The target was the sporulation protein YqfC from Lactonifactor, or possibly one domain of it, with this sequence: MKHKKPKKLAGDIVNTLQIPRDLAYRDVVVTIVGSSELYIENYKSILEYEDWGILVQTKKGKIRVEGRNLKIEYYTSEEMKIQGCILHVYHE

The starting design was a minibinder of 63 residues: GPLLIFPVKVGGEEYEFPVPADVDLEEALAAVREEIESTEDPDQQRAFVLFHSQLLEEARRRQ

The two are predicted to dock like this:
Amino acid sequence: MKHKKPKKLAGDIVNTLQIPRDLAYRDVVVTIVGSSELYIENYKSILEYEDWGILVQTKKGKIRVEGRNLKIEYYTSEEMKIQGCILHVYHE
Amino acid sequence: GPLLIFPVKVGGEEYEFPVPADVDLEEALAAVREEIESTEDPDQQRAFVLFHSQLLEEARRRQ
């Protein structure tokens, strides 16, 4: 990768150029199945992905999943499945 | 031409994915998906997953 740390001036530009269509996003839904499967629906994007932690952006904030051996089994534009040892899930 | 920069962080390292601002996002999404499926290095694969997710968000915002 040639550009490792880009810096962007975002605040005034975002407010001036275009209002995001965040109203099209529904509330995030998190489903925990047992201790090893977790589904997230209606997320915007994946922000961090480590075997010990996954962070996603939602319309009202971020959801953090902490655990061990975490792997995103699949994801689409609106849904994902996380497999692994699920320890904590919280709004961040 | 102008570039969009998609920054991601994996394993304590920062990566940047420059994309031409006029790229066909559906073609870019398909190409990145192929990289994800073919990449063996876990950190690189995770970086592509983060990049792909940000491209999906960008594509949704344009609709």
């Amino acid at each position: 990768m040639k550009h490792k740390k880009p810096k962007k001036l975002a605040g005034d530009i975002v407010n001036t150029l275009q209002i995001p269509r965040d109203l099209a996003y529904r509330d995030v839904v998190v489903t925990i199945v047992g201790s090893s499967e977790l589904y997230i629906e209606n997320y915007k994007s994946i922000l961090e992905y480590e075997d010990w932690g996954i962070l996603v952006q939602t319309k009202k904030g971020k959801i953090r999943v902490e655990g061990r051996n975490l792997k995103i089994e699949y994801y689409t534009s609106e849904e994902m499945k996380i497999q692994g040892c699920i320890l904590h899930v919280y709004h961040e | 031409g102008p570039l969009l920069i998609f920054p991601v962080k994996v394993g304590g390292e920062e990566y940047e994915f420059p994309v031409p601002a006029d790229v066909d996002l559906e073609e870019a999404l398909a190409a990145v998906r192929e990289e994800i499926e073919s990449t063996e290095d876990p950190d690189q694969q995770r970086a592509f997953v983060l990049f792909h997710s940000q491209l999906l968000e960008e594509a949704r915002r344009r609709q």

The site on the target comprised the strand residues Lys44 to Glu50 and Tyr75, together with the loop residues Tyr43, Asp51, Leu70, Thr76 and Ser77. Each step introduced one or two mutations into the best binder so far, termed the incumbent. All structures were modelled, and every binding outcome was a prediction from a computed interface score, not a measurement.

## Step 1: Leu50 to Tyr

Leu50, in the binder's second helix, was mutated to Tyr. Its contacts were unknown, because the starting design could not be placed reliably on the target. Predicted binding was weaker. The variant's placement was also uncertain, leaving no structural explanation.

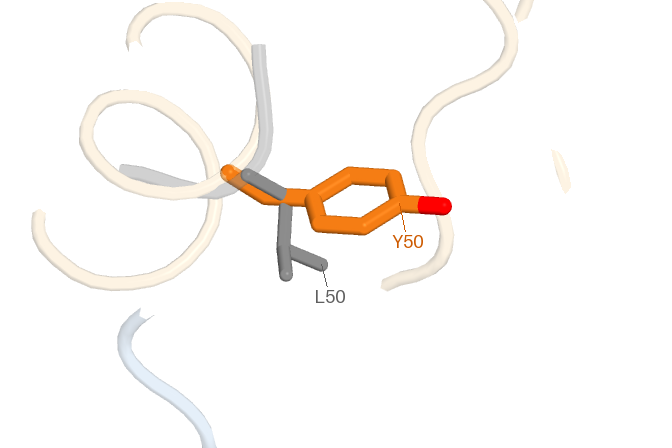
Leu50 to Tyr, with the old side chain gray and the new one orange; target residues, otherwise blue, are too distant to be drawn. These views use one predicted model apiece and draw its polar contacts as dashes; the description keeps to bonds found in a majority of the models.

## Step 2: Leu50 to Lys

The same leucine, still without known partners, was next mutated to Lys. This variant was inferior by the score. It too lacked a dependable binding mode, and the starting design remained the incumbent.

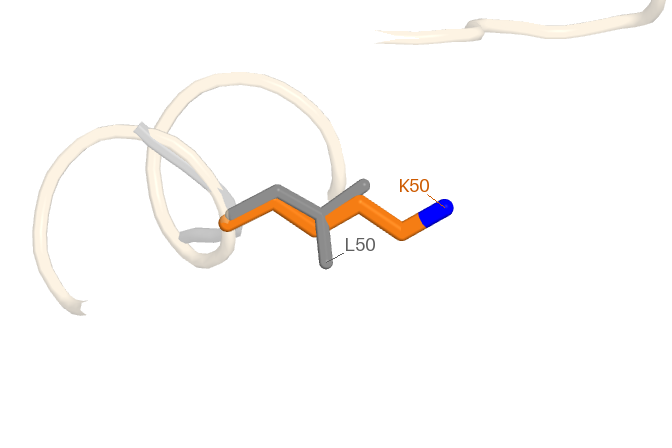
Leu50 to Lys, with no target residue near enough to be drawn.

## Step 3: Val49 to Ile and Arg60 to Ala

Two second-helix residues without assignable contacts were mutated together, Val49 to Ile and Arg60 to Ala. Predicted binding became far stronger, and both mutations were carried forward. A well-defined complex emerged, with Ile49 against target Tyr49 and Tyr75, while Ala60 made no consistent contact. The extra methyl group of isoleucine may have improved the fit against the rings, although neither mutation was tested alone.

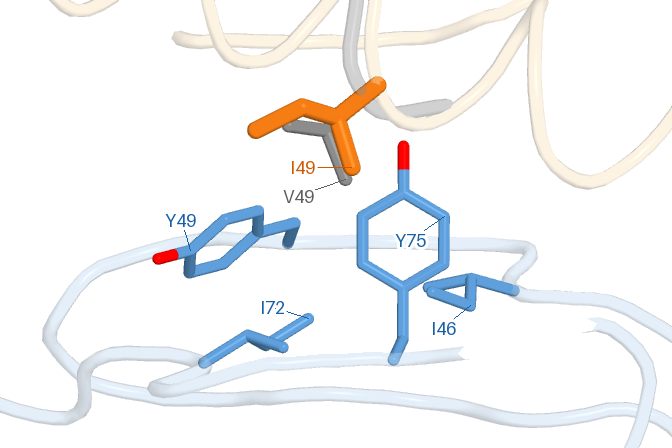
Val49 to Ile, with target Ile46, Tyr49, Ile72 and Tyr75.

## Step 4: Leu50 to Arg

Binder Leu50, which now rested on the target strand from Ile46 to Tyr49, was mutated to Arg. The result was far inferior by the score. No reliable complex remained, probably because a long, charged side chain could not replace leucine's nonpolar packing.

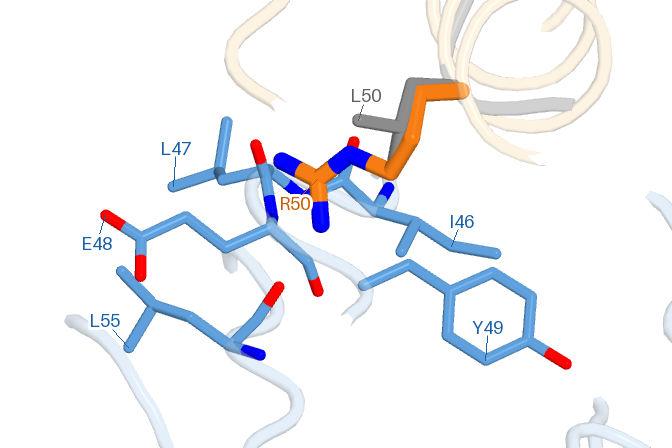
Leu50 to Arg, with target Ile46, Leu47, Glu48, Tyr49 and Leu55.

## Step 5: Ile36 to Trp

Ile36, in the binder's first helix, only grazed target Tyr75 before its mutation to Trp. Predicted binding weakened greatly. The binder's position became uncertain, perhaps because the bulky indole crowded the interface or the binder's own helices.

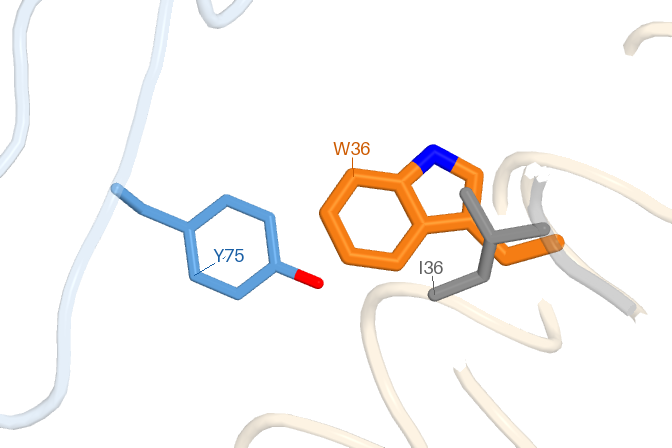
Ile36 to Trp, with target Tyr75.

## Step 6: Arg46 to Pro

Arg46, in the binder's second helix, lay against target Tyr49 and was mutated to Pro. By the score, the variant was much inferior. It had no trustworthy placement. Proline lacks both arginine's reach and a backbone amide hydrogen, so lost packing and a distorted helix were both plausible causes.

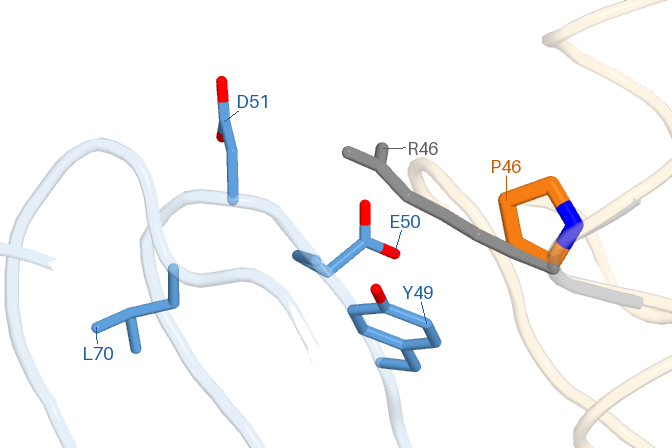
Arg46 to Pro, with target Tyr49, Glu50, Asp51 and Leu70.

## Step 7: Arg46 to Thr and Leu56 to Ile

This step combined Arg46 to Thr with Leu56 to Ile, at second-helix positions that touched target Tyr49 and Ser77, respectively. Predicted binding was far weaker. New contacts could not be assigned. Both replacements branch at the beta carbon, which tends to disfavor helices, and either could have been responsible.

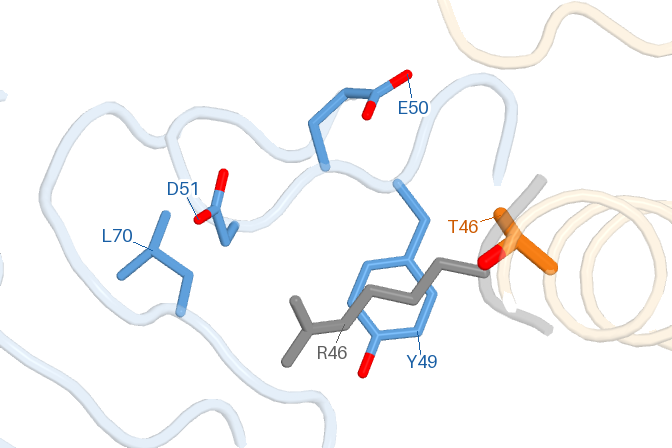
Arg46 to Thr, with target Tyr49, Glu50, Asp51 and Leu70.

## Step 8: Glu57 to Thr

Glu57, further along the same helix, was mutated to Thr. The glutamate had lain against target Lys44 and Ser45, forming a hydrogen bond with the serine. The variant proved far inferior by the score. Its binding mode was unresolved, and threonine was probably too short to preserve those interactions.

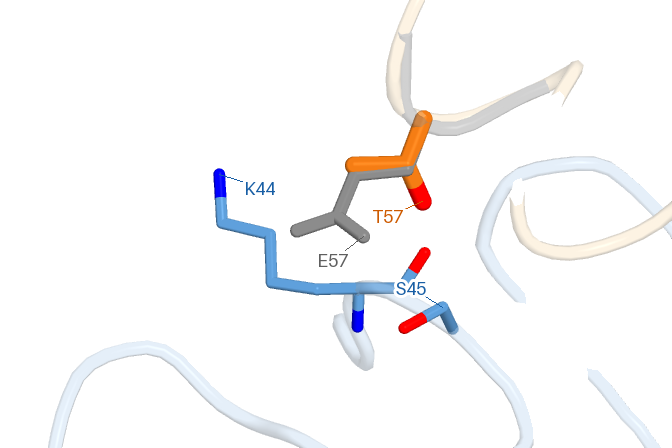
Glu57 to Thr, with target Lys44 and Ser45.

## Step 9: Leu56 to Met

Binder Leu56, in contact with target Ser77, was mutated to Met. Predicted binding was stronger, and the variant became the incumbent. Met56 extended across target Tyr75, Thr76 and Ser77, the binder shifted, and its Gln54 gained a hydrogen bond to the backbone of target Ile46. The flexible, unbranched methionine apparently followed this surface better than leucine.

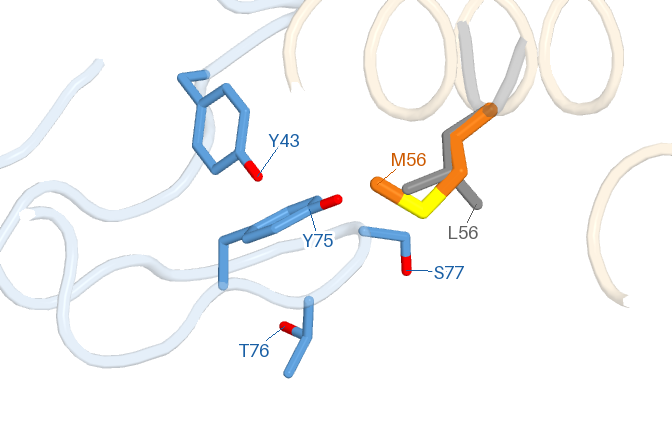
Leu56 to Met, with target Tyr43, Tyr75, Thr76 and Ser77.

## Step 10: Ile49 to Phe

Binder Ile49, which sat against target Tyr49 and Tyr75, was mutated to Phe. The mutation made predicted binding much weaker. The complex could no longer be modelled with confidence, suggesting that the space beside the tyrosines could not accommodate another ring.

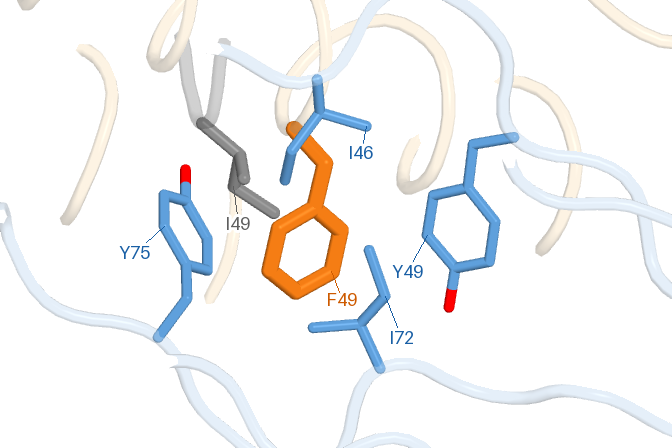
Ile49 to Phe, with target Ile46, Tyr49, Ile72 and Tyr75.

## Step 11: Glu57 to Ser

Binder Glu57, still touching target Lys44 and hydrogen-bonded to target Ser45, was mutated to Ser. The design was inferior to the incumbent by the score. Ser57 only brushed those residues, the binder moved, and its Gln54 lost the bond to the target backbone. As with threonine, insufficient reach was the likely cause.

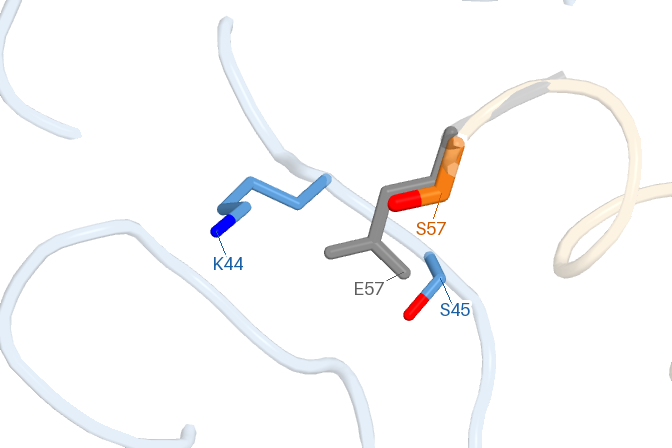
Glu57 to Ser, with target Lys44 and Ser45.

## Step 12: Ser53 to Tyr

Ser53, in the binder's second helix, touched target Ile46 and hydrogen-bonded to its backbone. On its mutation to Tyr, predicted binding became far weaker. No reliable placement survived. A serine so close to the target backbone presumably left little room for an aromatic ring.

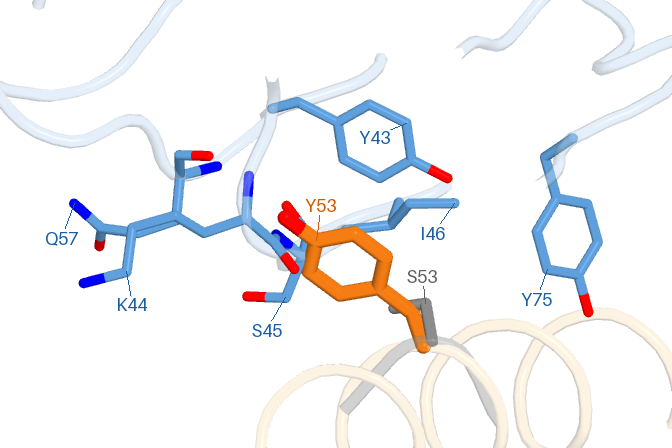
Ser53 to Tyr, with target residues including Tyr43, Ser45, Ile46 and Tyr75.

## Step 13: Arg46 to Tyr and Ser53 to Met

Arg46 to Tyr was paired with Ser53 to Met. The arginine had contacted target Tyr49, Glu50 and Asp51, and the serine had bonded to the backbone of target Ile46. The pair was greatly inferior by the score. The interface became indeterminate; removal of the serine hydroxyl was a plausible cause, but could not be separated from loss of the arginine.

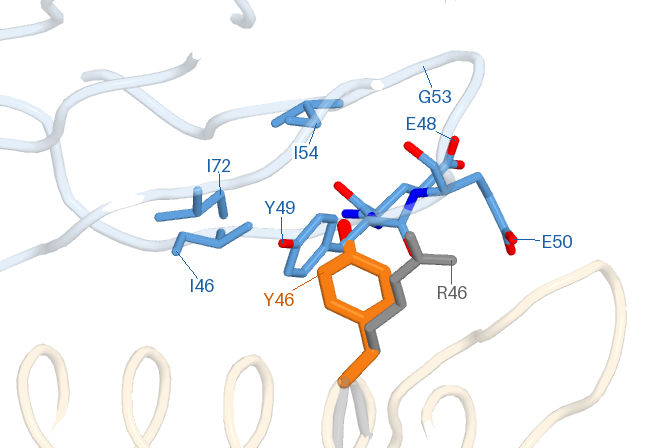
Arg46 to Tyr, with target residues including Ile46, Glu48, Tyr49 and Glu50.

## Step 14: Pro18 to Ser

Pro18, in the binder's second strand, had no persistent target contact and was mutated to Ser. Predicted binding was far stronger, and the mutation was retained. The binder shifted, yet Ser18 found no regular partner either, so its contacts did not explain the gain. Restoring a backbone amide hydrogen may have regularized the strand and helped indirectly.

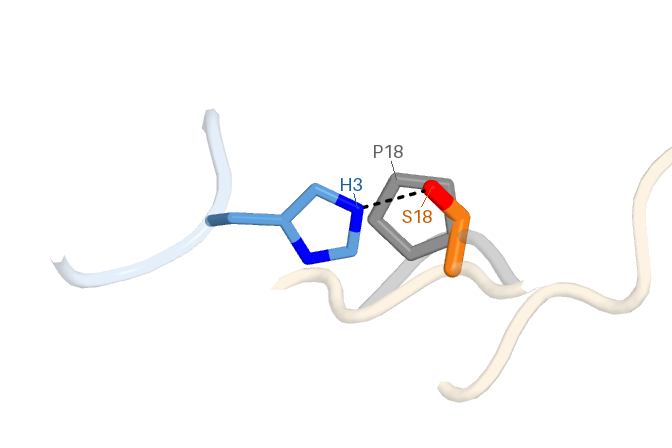
Pro18 to Ser, with target His3.

## Step 15: Ile49 to Val and Ala60 to Arg

Ile49 to Val and Ala60 to Arg restored two starting residues. The isoleucine had contacted target Tyr49 and Tyr75, whereas the alanine had no stable partner. Predicted binding weakened. In a shifted complex, Val49 still met both tyrosines, and Arg60 hydrogen-bonded to target Tyr25 and the backbone of target Lys44. Added hydrogen bonds thus did not ensure improvement; looser packing by valine or a cost of accommodating arginine may have outweighed them.

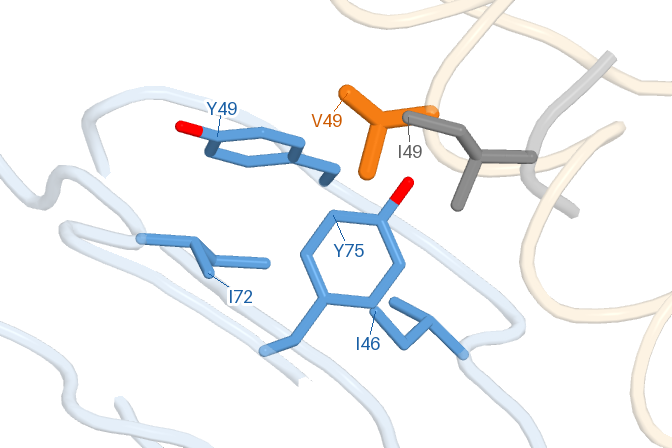
Ile49 to Val, with target Ile46, Tyr49, Ile72 and Tyr75.

## Step 16: Glu16 to Met

Glu16, a residue of the binder's second strand with no lasting target contact, was mutated to Met. By the score, this variant was far inferior. Met16 likewise made no consistent contact, leaving the loss unexplained at the interface. An effect on the binder's fold or charge was possible.

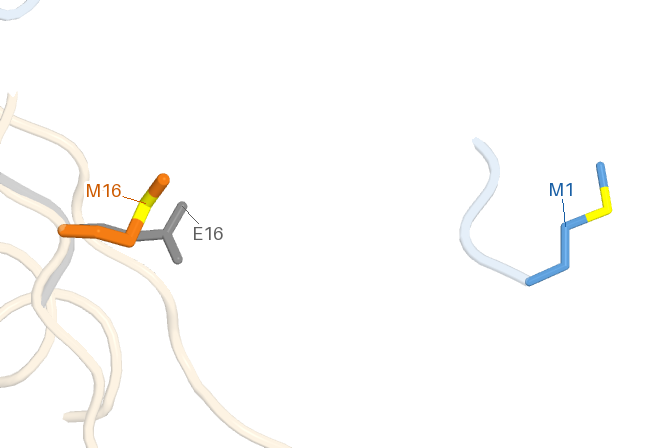
Glu16 to Met, with target Met1.

## Step 17: Gln54 to Tyr and Gln63 to Met

Gln54 to Tyr, in the second helix, accompanied Gln63 to Met at the binder's C-terminus. Gln54 had hydrogen-bonded to the backbone of target Ile46, while Gln63 had no regular partner. Predicted binding was weaker. The binder moved, and neither new residue engaged the target consistently. The lost hydrogen bond was a likely cause, although the mutations were not separated.

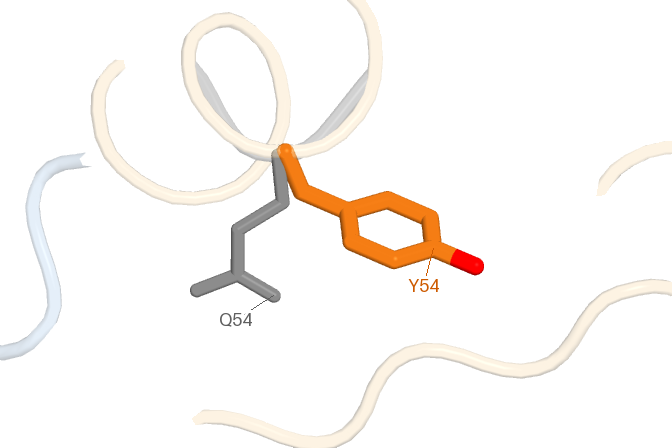
Gln54 to Tyr, with no target residue within drawing distance.

## The final design and the target's preferences

The best design arose at step 14 and carried Pro18 to Ser, Val49 to Ile, Leu56 to Met and Arg60 to Ala. Its interface was modelled with confidence, and its predicted binding was far stronger than that of the start.

Its sequence was: GPLLIFPVKVGGEEYEFSVPADVDLEEALAAVREEIESTEDPDQQRAFILFHSQLMEEAARRQ

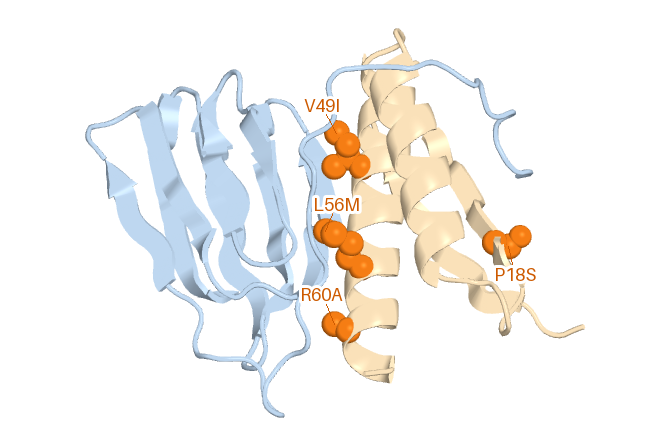
The final complex, with the target pale blue, the binder pale orange and the side chains that differ from the start as orange spheres.

The binder's second helix carried nearly all of the modelled interface. For packing, the predictions favored aliphatic Ile49 against target Tyr49 and Tyr75, nonpolar Leu50 along target Ile46 to Tyr49, flexible Met56 over target Tyr75 and Ser77, and long Arg46 beside target Tyr49 and Glu50. For hydrogen bonding, they favored small Ser53 and polar Gln54 at the backbone of target Ile46, and Glu57 with the reach to meet target Ser45. Binder His52 bonded to target Tyr75, and the backbone of binder Gly11 to target Glu50, but neither position was varied.

Outside the interface, the predictions preferred Ser to Pro at binder position 18 and Glu to Met at 16, while Ala60 was supported only together with Ile49. They disfavored the aromatic residues tried at binder positions 36, 49, 50 and 53, positive charge at 50, proline at 46 and shorter side chains at 57.